The target is an ApaG domain protein from Conexibacter.

Target sequence: MEADLLLCDHAEAINGKLYIMGAAWNLLQAPEQAITIALAIVVKVAWDEADTSHELIAELLDADGERIVMNGEPVAPSGRFELGRPTGVKPGSTLNMPLAFNLSGLVLGVGQYEWRLTIDGDPVARAPFAVVDPVAAV

Starting nanobody (numbered sequentially, without an antibody scheme): QVQLVEYGGGSVQAGGYLRLSCVASGSLFGVIEYGWYRQAPGKERELVASIKSDGGTKYADSVKGRFTISRDNAKNTVYLQMNSLKPEDTAVYYCAALKDDPYGTRYWGQGTQVTVSS

Folding the sequences together gives this model.
């Protein structure tokens, strides 16, 4: 199973379509307070993977590959999903399933980070990013 | 993504009652139906009760008159009130949410155990 992952400010999956605001960044200025990061995801579901339950996990990792922990919990949103096979679609077609996570309350210092997306235990996408403290010129 | 968490499972004696809760979170826009399903060891998962966004409900014949599904939209919570419990009701109970999309996408919780002893 394959997937695309895009970092954004907000995302919603509505009626089989993905609505994305503030997308395609991989650099953040060091925030003074908690922020929201959204994950816009398109899962490419093979026909024989439809009508079956799958588990998706997105993990936030630091530069050493360790899971970021907040409030005693790893930042690792997950979900279990099952697509049907739509009527009128040719058997053997790949189905694009949009998914979105909006993750609030993130406190991140200057450093390197990566979102890692796993479906049924298999890595399927990654989105590295950095938090920087830019020095403004006078 | 829709996330579902079940609460309220446990052990009770026959004739007892339990109330299950399912708290929904995440991207809930377009969810048109919530359902409770159950799966006993060695059996297929079966629908117990469902509730549509218009308030319409559906029940399995085996639970009619004993179980009631309801929802609290302000709390994004779906309930299953289980009365007059029987040993045959012993199963893992799963919450599910159906999204209105071209795929008929369904989201599942992890389940909560209900055990009814004689």
């Amino acid at each position: 199973m394959e997937a695309d992952l895009l970092l954004c400010d907000h995302a919603e999956a509505i009626n089989g379509k993905l609505y994305i605001m503030g997308a395609a960044w991989n650099l953040l200025q060091a925030p003074e307070q908690a922020i929201t990061i959204a994950l816009a995801i398109v899962v490419k579901v093979a026909w024989d993977e439809a009508d079956t339950s799958h588990e998706l996990i997105a993990e936030l990792l630091d530069a050493d590959g360790e899971r970021i922990v907040m409030n005693g919990e790893p930042v690792a949103p997950s979900g279990r999903f099952e697509l049907g096979r739509p009527t009128g679609v040719k058997p053997g077609s790949t189905l694009n399933m949009p998914l979105a996570f909006n993750l609030s309350g993130l406190v991140l210092g200057v450093g390197q980070y990566e979102w890692r997306l796993t479906i049924d235990g298999d890595p399927v996408a990654r989105a590295p990013f950095a938090v920087v403290d830019p020095v403004a010129a006078v | 993504q829709v996330q579902l968490v079940e609460y309220g499972g446990g052990s009770v004696q026959a004739g007892g009652y339990l109330r299950l809760s399912c708290v929904a979170s995440g991207s809930l826009f377009g969810v048109i139906e919530y359902g409770w399903y159950r799966q006993a060891p060695g059996k297929e998962r079966e629908l117990v009760a469902s509730i549509k966004s218009d308030g319409g409900t559906k029940y399995a014949d085996s639970v009619k008159g004993r179980f009631t599904i309801s929802r609290d939209n302000a709390k994004n919570t779906v309930y299953l009130q289980m009365n007059s419990l029987k040993p045959e009701d012993t199963a893992v109970y799963y919450c599910a949410a159906l999204k209105d999309d071209p795929y008929g996408t369904r989201y599942w919780g992890q389940g909560t155990q209900v055990t009814v002893s004689s």

All structures and outcomes here are computed, so every statement about binding is a prediction from a modelled interface and not a measurement.

## Mutant 1: K99R

With K99R in CDR3, the nanobody is predicted to bind far worse than the starting design. The binder's Lys99 donates a hydrogen bond to the backbone of target Ala13, whereas the mutant has no reliable placement on the target. Arginine keeps the charge but ends in a broader, flat group, which may not fit these surroundings. The starting sequence remains the working design.

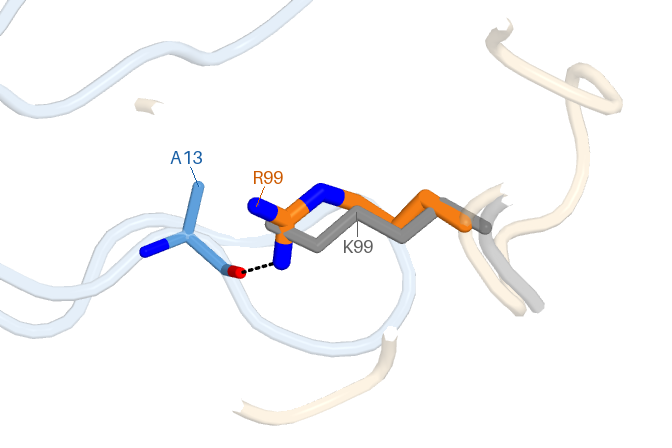
K99R beside target Ala13, with the old side chain in gray, the new one in orange and the target in blue. Dashes in these pictures mark polar contacts in a single prediction; the text counts only contacts that most of the models share.

## Mutant 2: F29D

The CDR1 substitution F29D makes the modelled interaction much weaker. The binder's Phe29 lies against target Ile14, a natural hydrophobic pairing, and with aspartate the complex no longer settles into a credible arrangement. A short, charged side chain probably cannot replace the ring's nonpolar surface.

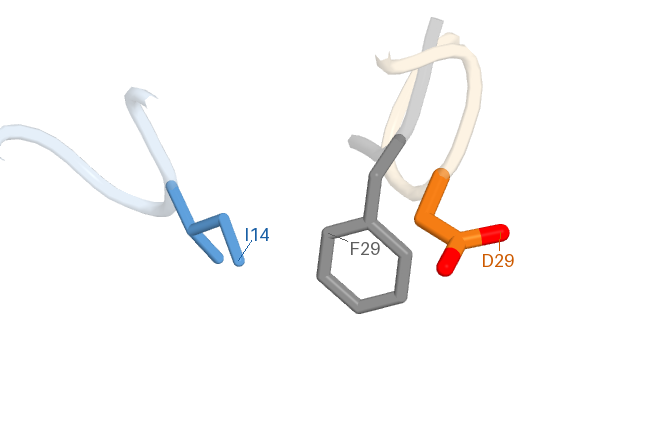
F29D shown with target Ile14.

## Mutant 3: G30N

Predicted affinity increases with G30N, also in CDR1. The binder's Gly30 has no consistent contact, while Asn30 has a side chain that reaches target Ile14.

The binder's N-terminus rearranges too. Gln1 gives up its backbone hydrogen bond to target Ala100 and its contact with Phe101, but Gln1 and Gln3 now both pair with the backbone of target Ser78, and Gln3 rests on Gly79. Binder Ser27 loses its hydrogen bond to target Glu12. The gain could come from the new side chain, the new strand pairing or both. G30N enters the working design.

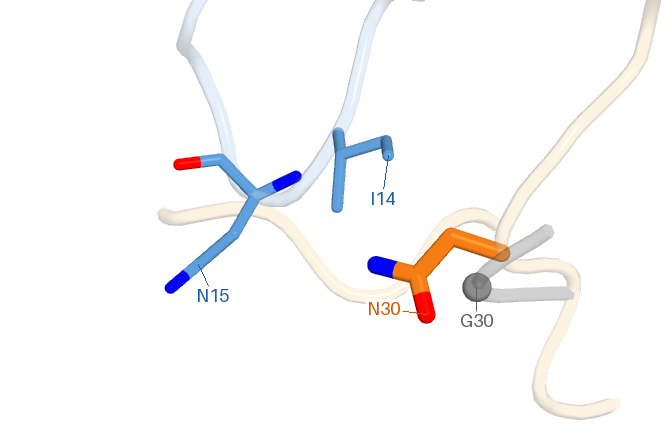
G30N next to target Ile14 and Asn15.

## Mutant 4: D101V

D101V is predicted to destabilize the complex severely. Asp101 in the binder's CDR3 sits against target Asn15, and no dependable binding mode emerges with valine. A branched hydrocarbon may be a poor neighbour for that polar amide, or it may disturb the shape of the loop.

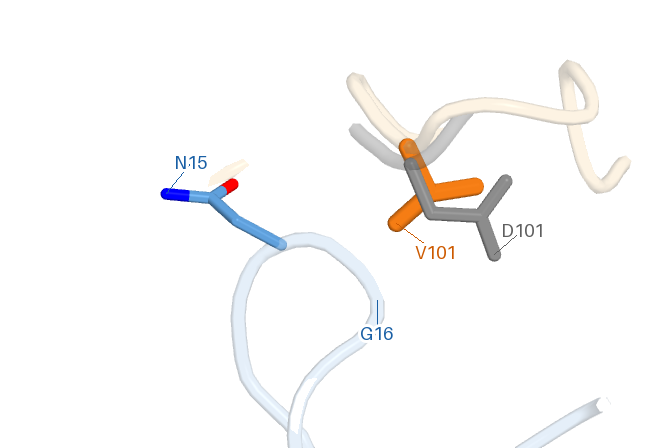
D101V with target Asn15 and Gly16.

## Mutant 5: F29S

F29S ranks far worse than the working design. By now the binder's Phe29 leans on target Glu12, and the serine mutant cannot be placed with any certainty. Since a neutral residue fares as poorly as aspartate did, the likely common cause is loss of the large ring, more than added charge.

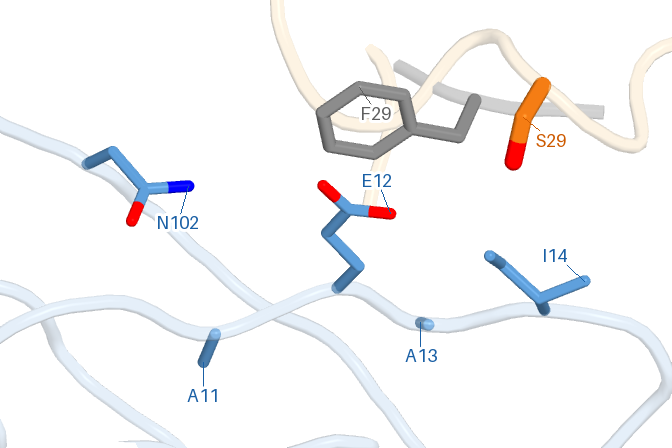
F29S overlaid on the earlier design's pose, with target Ala11, Glu12, Ala13, Ile14 and Asn102.

## Mutant 6: P102N+R106N

Combining P102N+R106N in CDR3 sharply decreases predicted affinity. The binder's Pro102 only grazes target Asn15, Gly16 and Pro86, while Arg106 pairs backbone to backbone with target Glu82. The double mutant has no well-defined docking geometry. Removing proline may loosen the loop, and removing arginine takes a positive charge away from an acidic neighbour, but the two effects cannot be separated here.

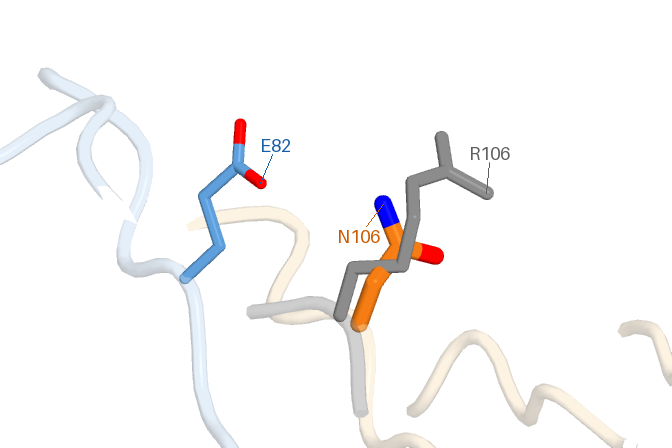
The R106N substitution beside target Glu82.

## Mutant 7: S27L

The modelled interaction gets far weaker when CDR1 carries S27L. In the working design, Ser27 hydrogen-bonds to the backbone of target Asn102. Leucine has no hydroxyl to do that and needs more room, either of which could explain why the mutant finds no convincing fit.

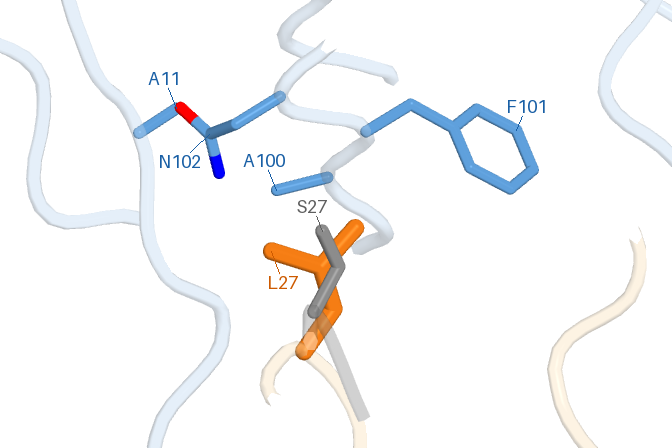
S27L among target Ala11, Ala100, Phe101 and Asn102.

## Mutant 8: Y107F

Y107F, in CDR3, is predicted to stabilize the complex. The binder's ring lies against target Phe81 and Leu99 both before and after, so the contacts alone do not explain the gain. Plausibly, this hydrophobic patch suits a plain phenyl ring because there is no hydroxyl to strip of water. The working design now carries G30N+Y107F.

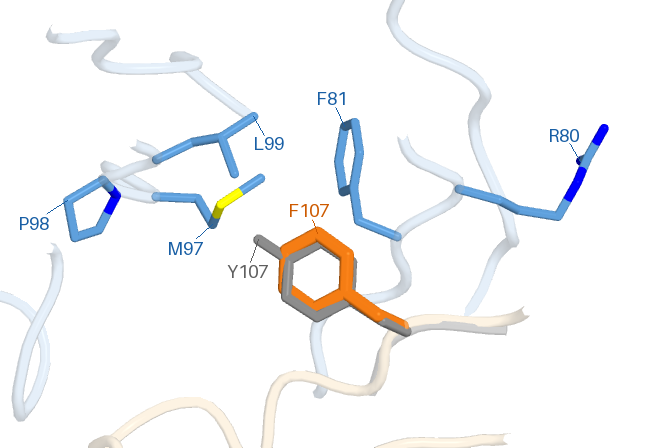
Y107F with target Arg80, Phe81, Met97, Pro98 and Leu99.

## Mutant 9: N30E

The N30E mutant is predicted to bind worse. The binder's Asn30 touches target Ile14 and at this stage also hydrogen-bonds to Asn15. Glu30 keeps the Ile14 contact and bonds to the backbone of Asn15.

Elsewhere, binder Phe29 gains contact with target Ile14, and Pro102 with Asn15. However, Gln1 and Gln3 lose their backbone pairing with target Ser78, and Gln3 leaves Gly79, forming a different hydrogen bond to the Ser78 backbone. The lost pairing may outweigh the new contacts. Asn30 stays.

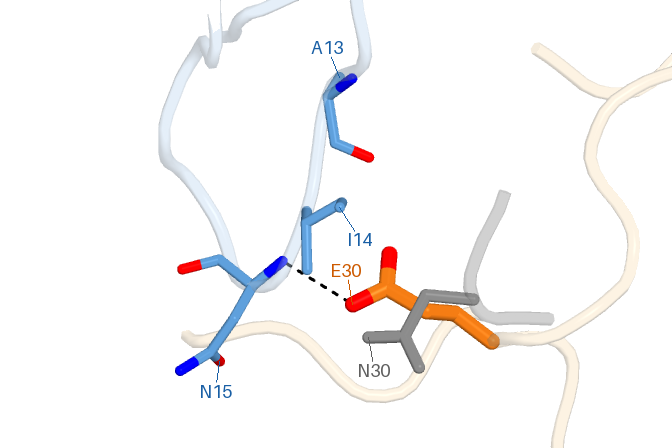
N30E alongside target Ala13, Ile14 and Asn15.

## Mutant 10: Y103L

Y103L leaves predicted affinity about the same. Tyr103 in the binder's CDR3 covers target Leu83, Pro86, Leu95 and Asn96, hydrogen-bonds to the Asn96 backbone and pairs its own backbone with Gly84. Leucine retains the Leu83, Leu95 and Gly84 interactions, drops Pro86 and Asn96, and picks up Met97. Binder Thr105 also settles against target Leu83 and Met97.

The new hydrophobic contacts appear to offset the losses, so an aromatic ring seems dispensable here. The working design keeps Tyr103.

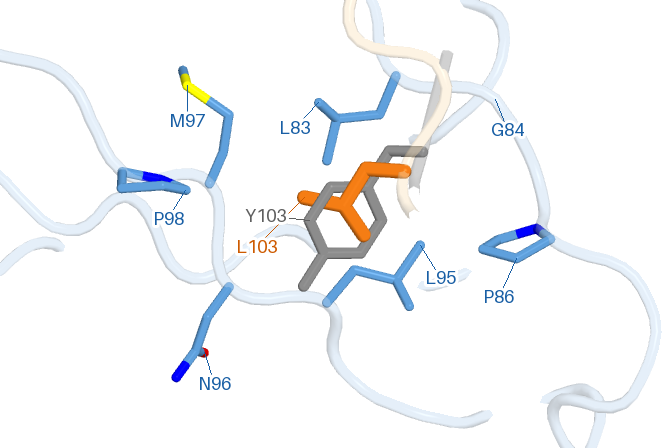
Y103L with target Leu83, Gly84, Pro86 and Leu95 through Pro98.

## Mutant 11: K99R

Tried again, now on top of G30N+Y107F, K99R makes the modelled interaction stronger. The binder's Lys99 bonds to the backbone of target Ala13, whereas Arg99 bonds to that of Pro98. Binder Pro102 gains contact with target Gly16, and Ser27 loses a hydrogen bond to Asn102.

The same substitution ranked far worse in the starting design, so its effect depends on the background. One or both of the intervening changes presumably let arginine reach its new partner. K99R joins the working design.

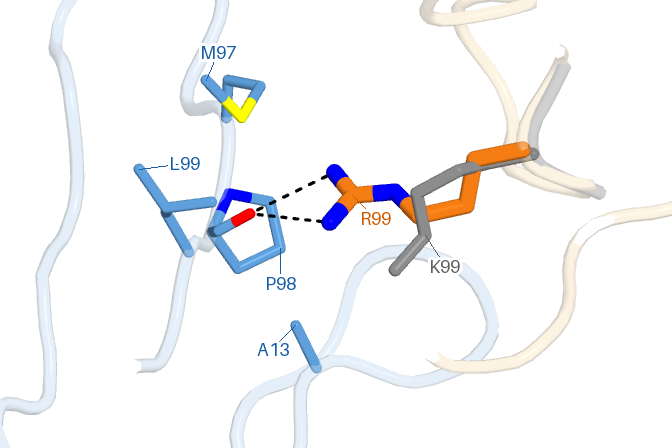
K99R near target Ala13, Met97, Pro98 and Leu99.

## Mutant 12: F107T

F107T brings a large decrease in predicted affinity. The binder's Phe107 spans target Phe81 and Leu99, and with threonine the placement of the nanobody becomes uncertain. A small, partly polar side chain probably leaves too much of that hydrophobic patch uncovered.

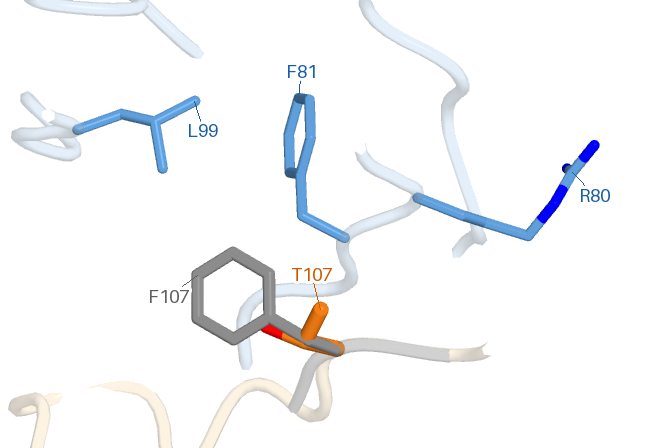
F107T superimposed on the earlier design's pose, with target Arg80, Phe81 and Leu99.

## Mutant 13: D101N

The conservative substitution D101N ranks far worse. The binder's Asp101 still rests against target Asn15, and the asparagine mutant yields no trustworthy complex despite its similar size. Together with the valine result, this suggests that the carboxylate itself matters. No salt bridge to the target is seen, so the contacts do not reveal why.

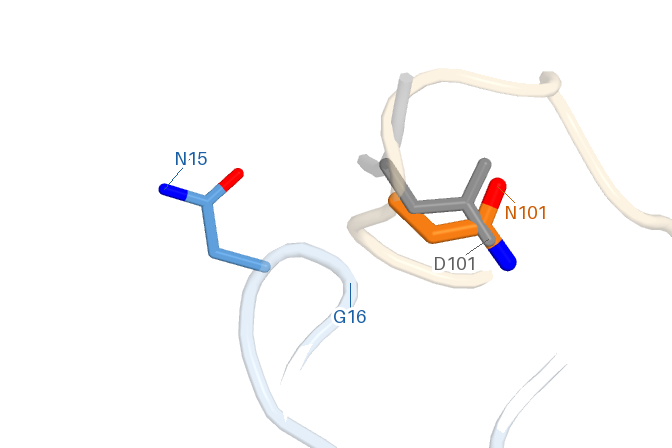
D101N beside target Asn15 and Gly16.

## Mutant 14: R99F+T105N

R99F+T105N is predicted to destabilize the complex greatly. The binder's Arg99 donates a hydrogen bond to the backbone of target Pro98, and Thr105 only brushes Glu82, Leu83 and Met97. With both replaced, no clear binding mode remains. Phenylalanine cannot make arginine's hydrogen bond, and asparagine puts an amide near hydrophobic residues, so either could be responsible.

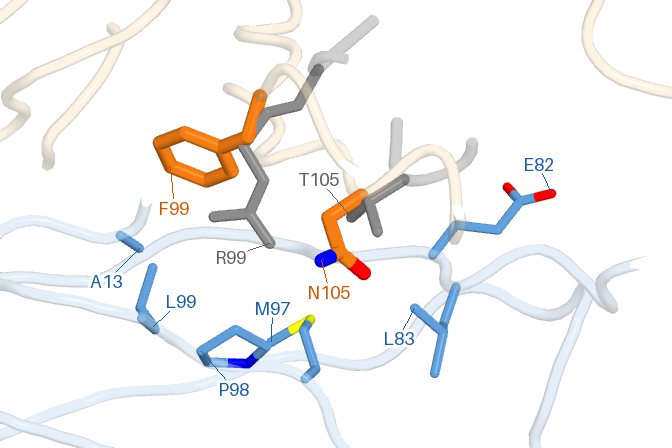
R99F+T105N with target Ala13, Glu82, Leu83, Met97, Pro98 and Leu99.

## Mutant 15: F107Y

With F107Y, which restores the original tyrosine, the nanobody is predicted to bind far worse. Phe107 sits on target Phe81 and Leu99, just as tyrosine once did, yet this mutant has no reliable placement.

The difference from that earlier design is binder Arg99. Both sequences that combine Arg99 with Tyr107 fare very poorly, with or without G30N, while Lys99 tolerates either ring. Perhaps the hydroxyl crowds arginine as it reaches for target Pro98, although no dependable structure shows this. Phe107 stays.

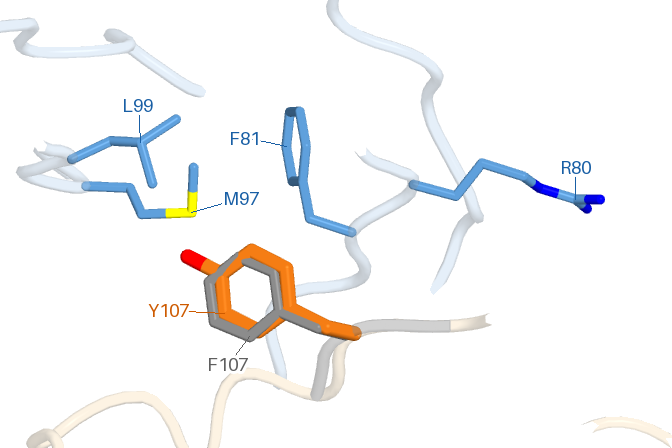
F107Y with target Arg80, Phe81, Met97 and Leu99.

## Mutant 16: K52A+G104N

The modelled interaction gets stronger with K52A+G104N. Binder position 52, in CDR2, has no consistent target contact as lysine or alanine. Position 104, in CDR3, only skims target Glu82 and Gly84 as glycine or asparagine. The one new contact is between binder Thr105 and target Leu83. An indirect adjustment of CDR3 is plausible, but neither substitution can be credited alone. Both are kept.

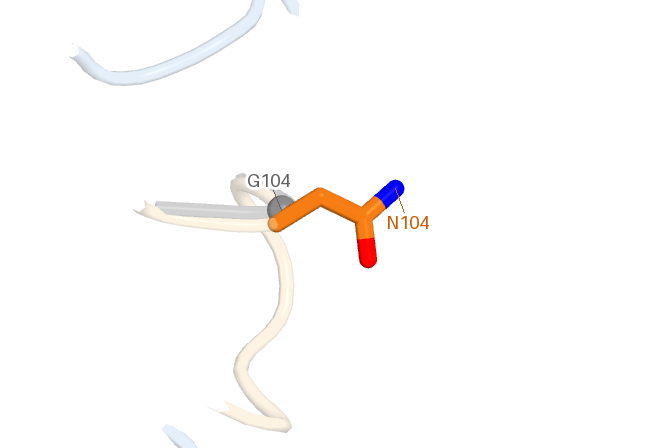
Close-up of G104N, with no target residue near enough to be drawn.

## The resulting design and what the target favors

The best design overall carries G30N+K52A+K99R+G104N+Y107F. It ranks far better than the start, and its interface is predicted with confidence.

Final sequence: QVQLVEYGGGSVQAGGYLRLSCVASGSLFNVIEYGWYRQAPGKERELVASIASDGGTKYADSVKGRFTISRDNAKNTVYLQMNSLKPEDTAVYYCAALRDDPYNTRFWGQGTQVTVSS

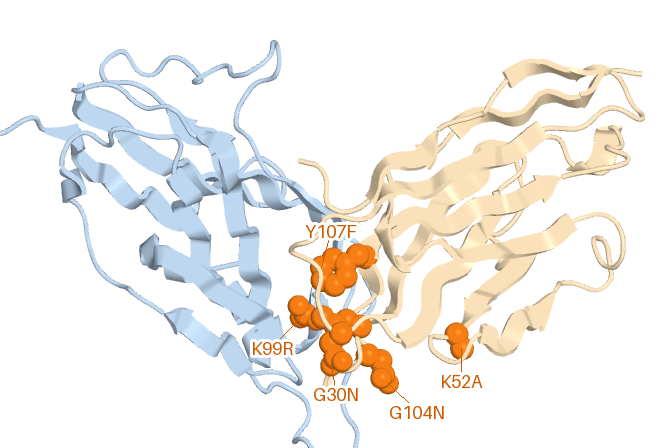
The final complex, with the target in pale blue, the binder in pale orange and the side chains that differ from the start as orange spheres.

The predictions favor a binder that pairs its backbone along the target's Ser78 to Gly84 stretch. Binder Gln1 and Gln3 pair with target Ser78, Trp108 with Arg80, Arg106 with Glu82, and Tyr103 with Gly84. The Trp108 side chain also lies against Arg80 and hydrogen-bonds to Glu82.

Next to that pairing, the modelled target prefers hydrophobic cover. Phenylalanine at binder position 107 suits target Phe81 and Leu99, while tyrosine or leucine serves at 103 over Leu83 and Leu95. Binder Thr105 adds contact with target Leu83 and Met97. At position 99, the predictions favor arginine bonded to the backbone of target Pro98, provided that 107 is phenylalanine.

Around target Glu12 to Gly16, they favor keeping the binder's large ring at 29 and its aspartate at 101. Asparagine is preferred to glycine or glutamate at 30, although it makes no steady contact in the final model. Small, polar Ser27 suits the backbone of target Asn102.

The predictions argue against small polar residues at binder positions 29 and 107, leucine at 27, valine or asparagine at 101, and Arg99 together with Tyr107. P102N+R106N and R99F+T105N are disfavored as pairs, with their individual effects unknown.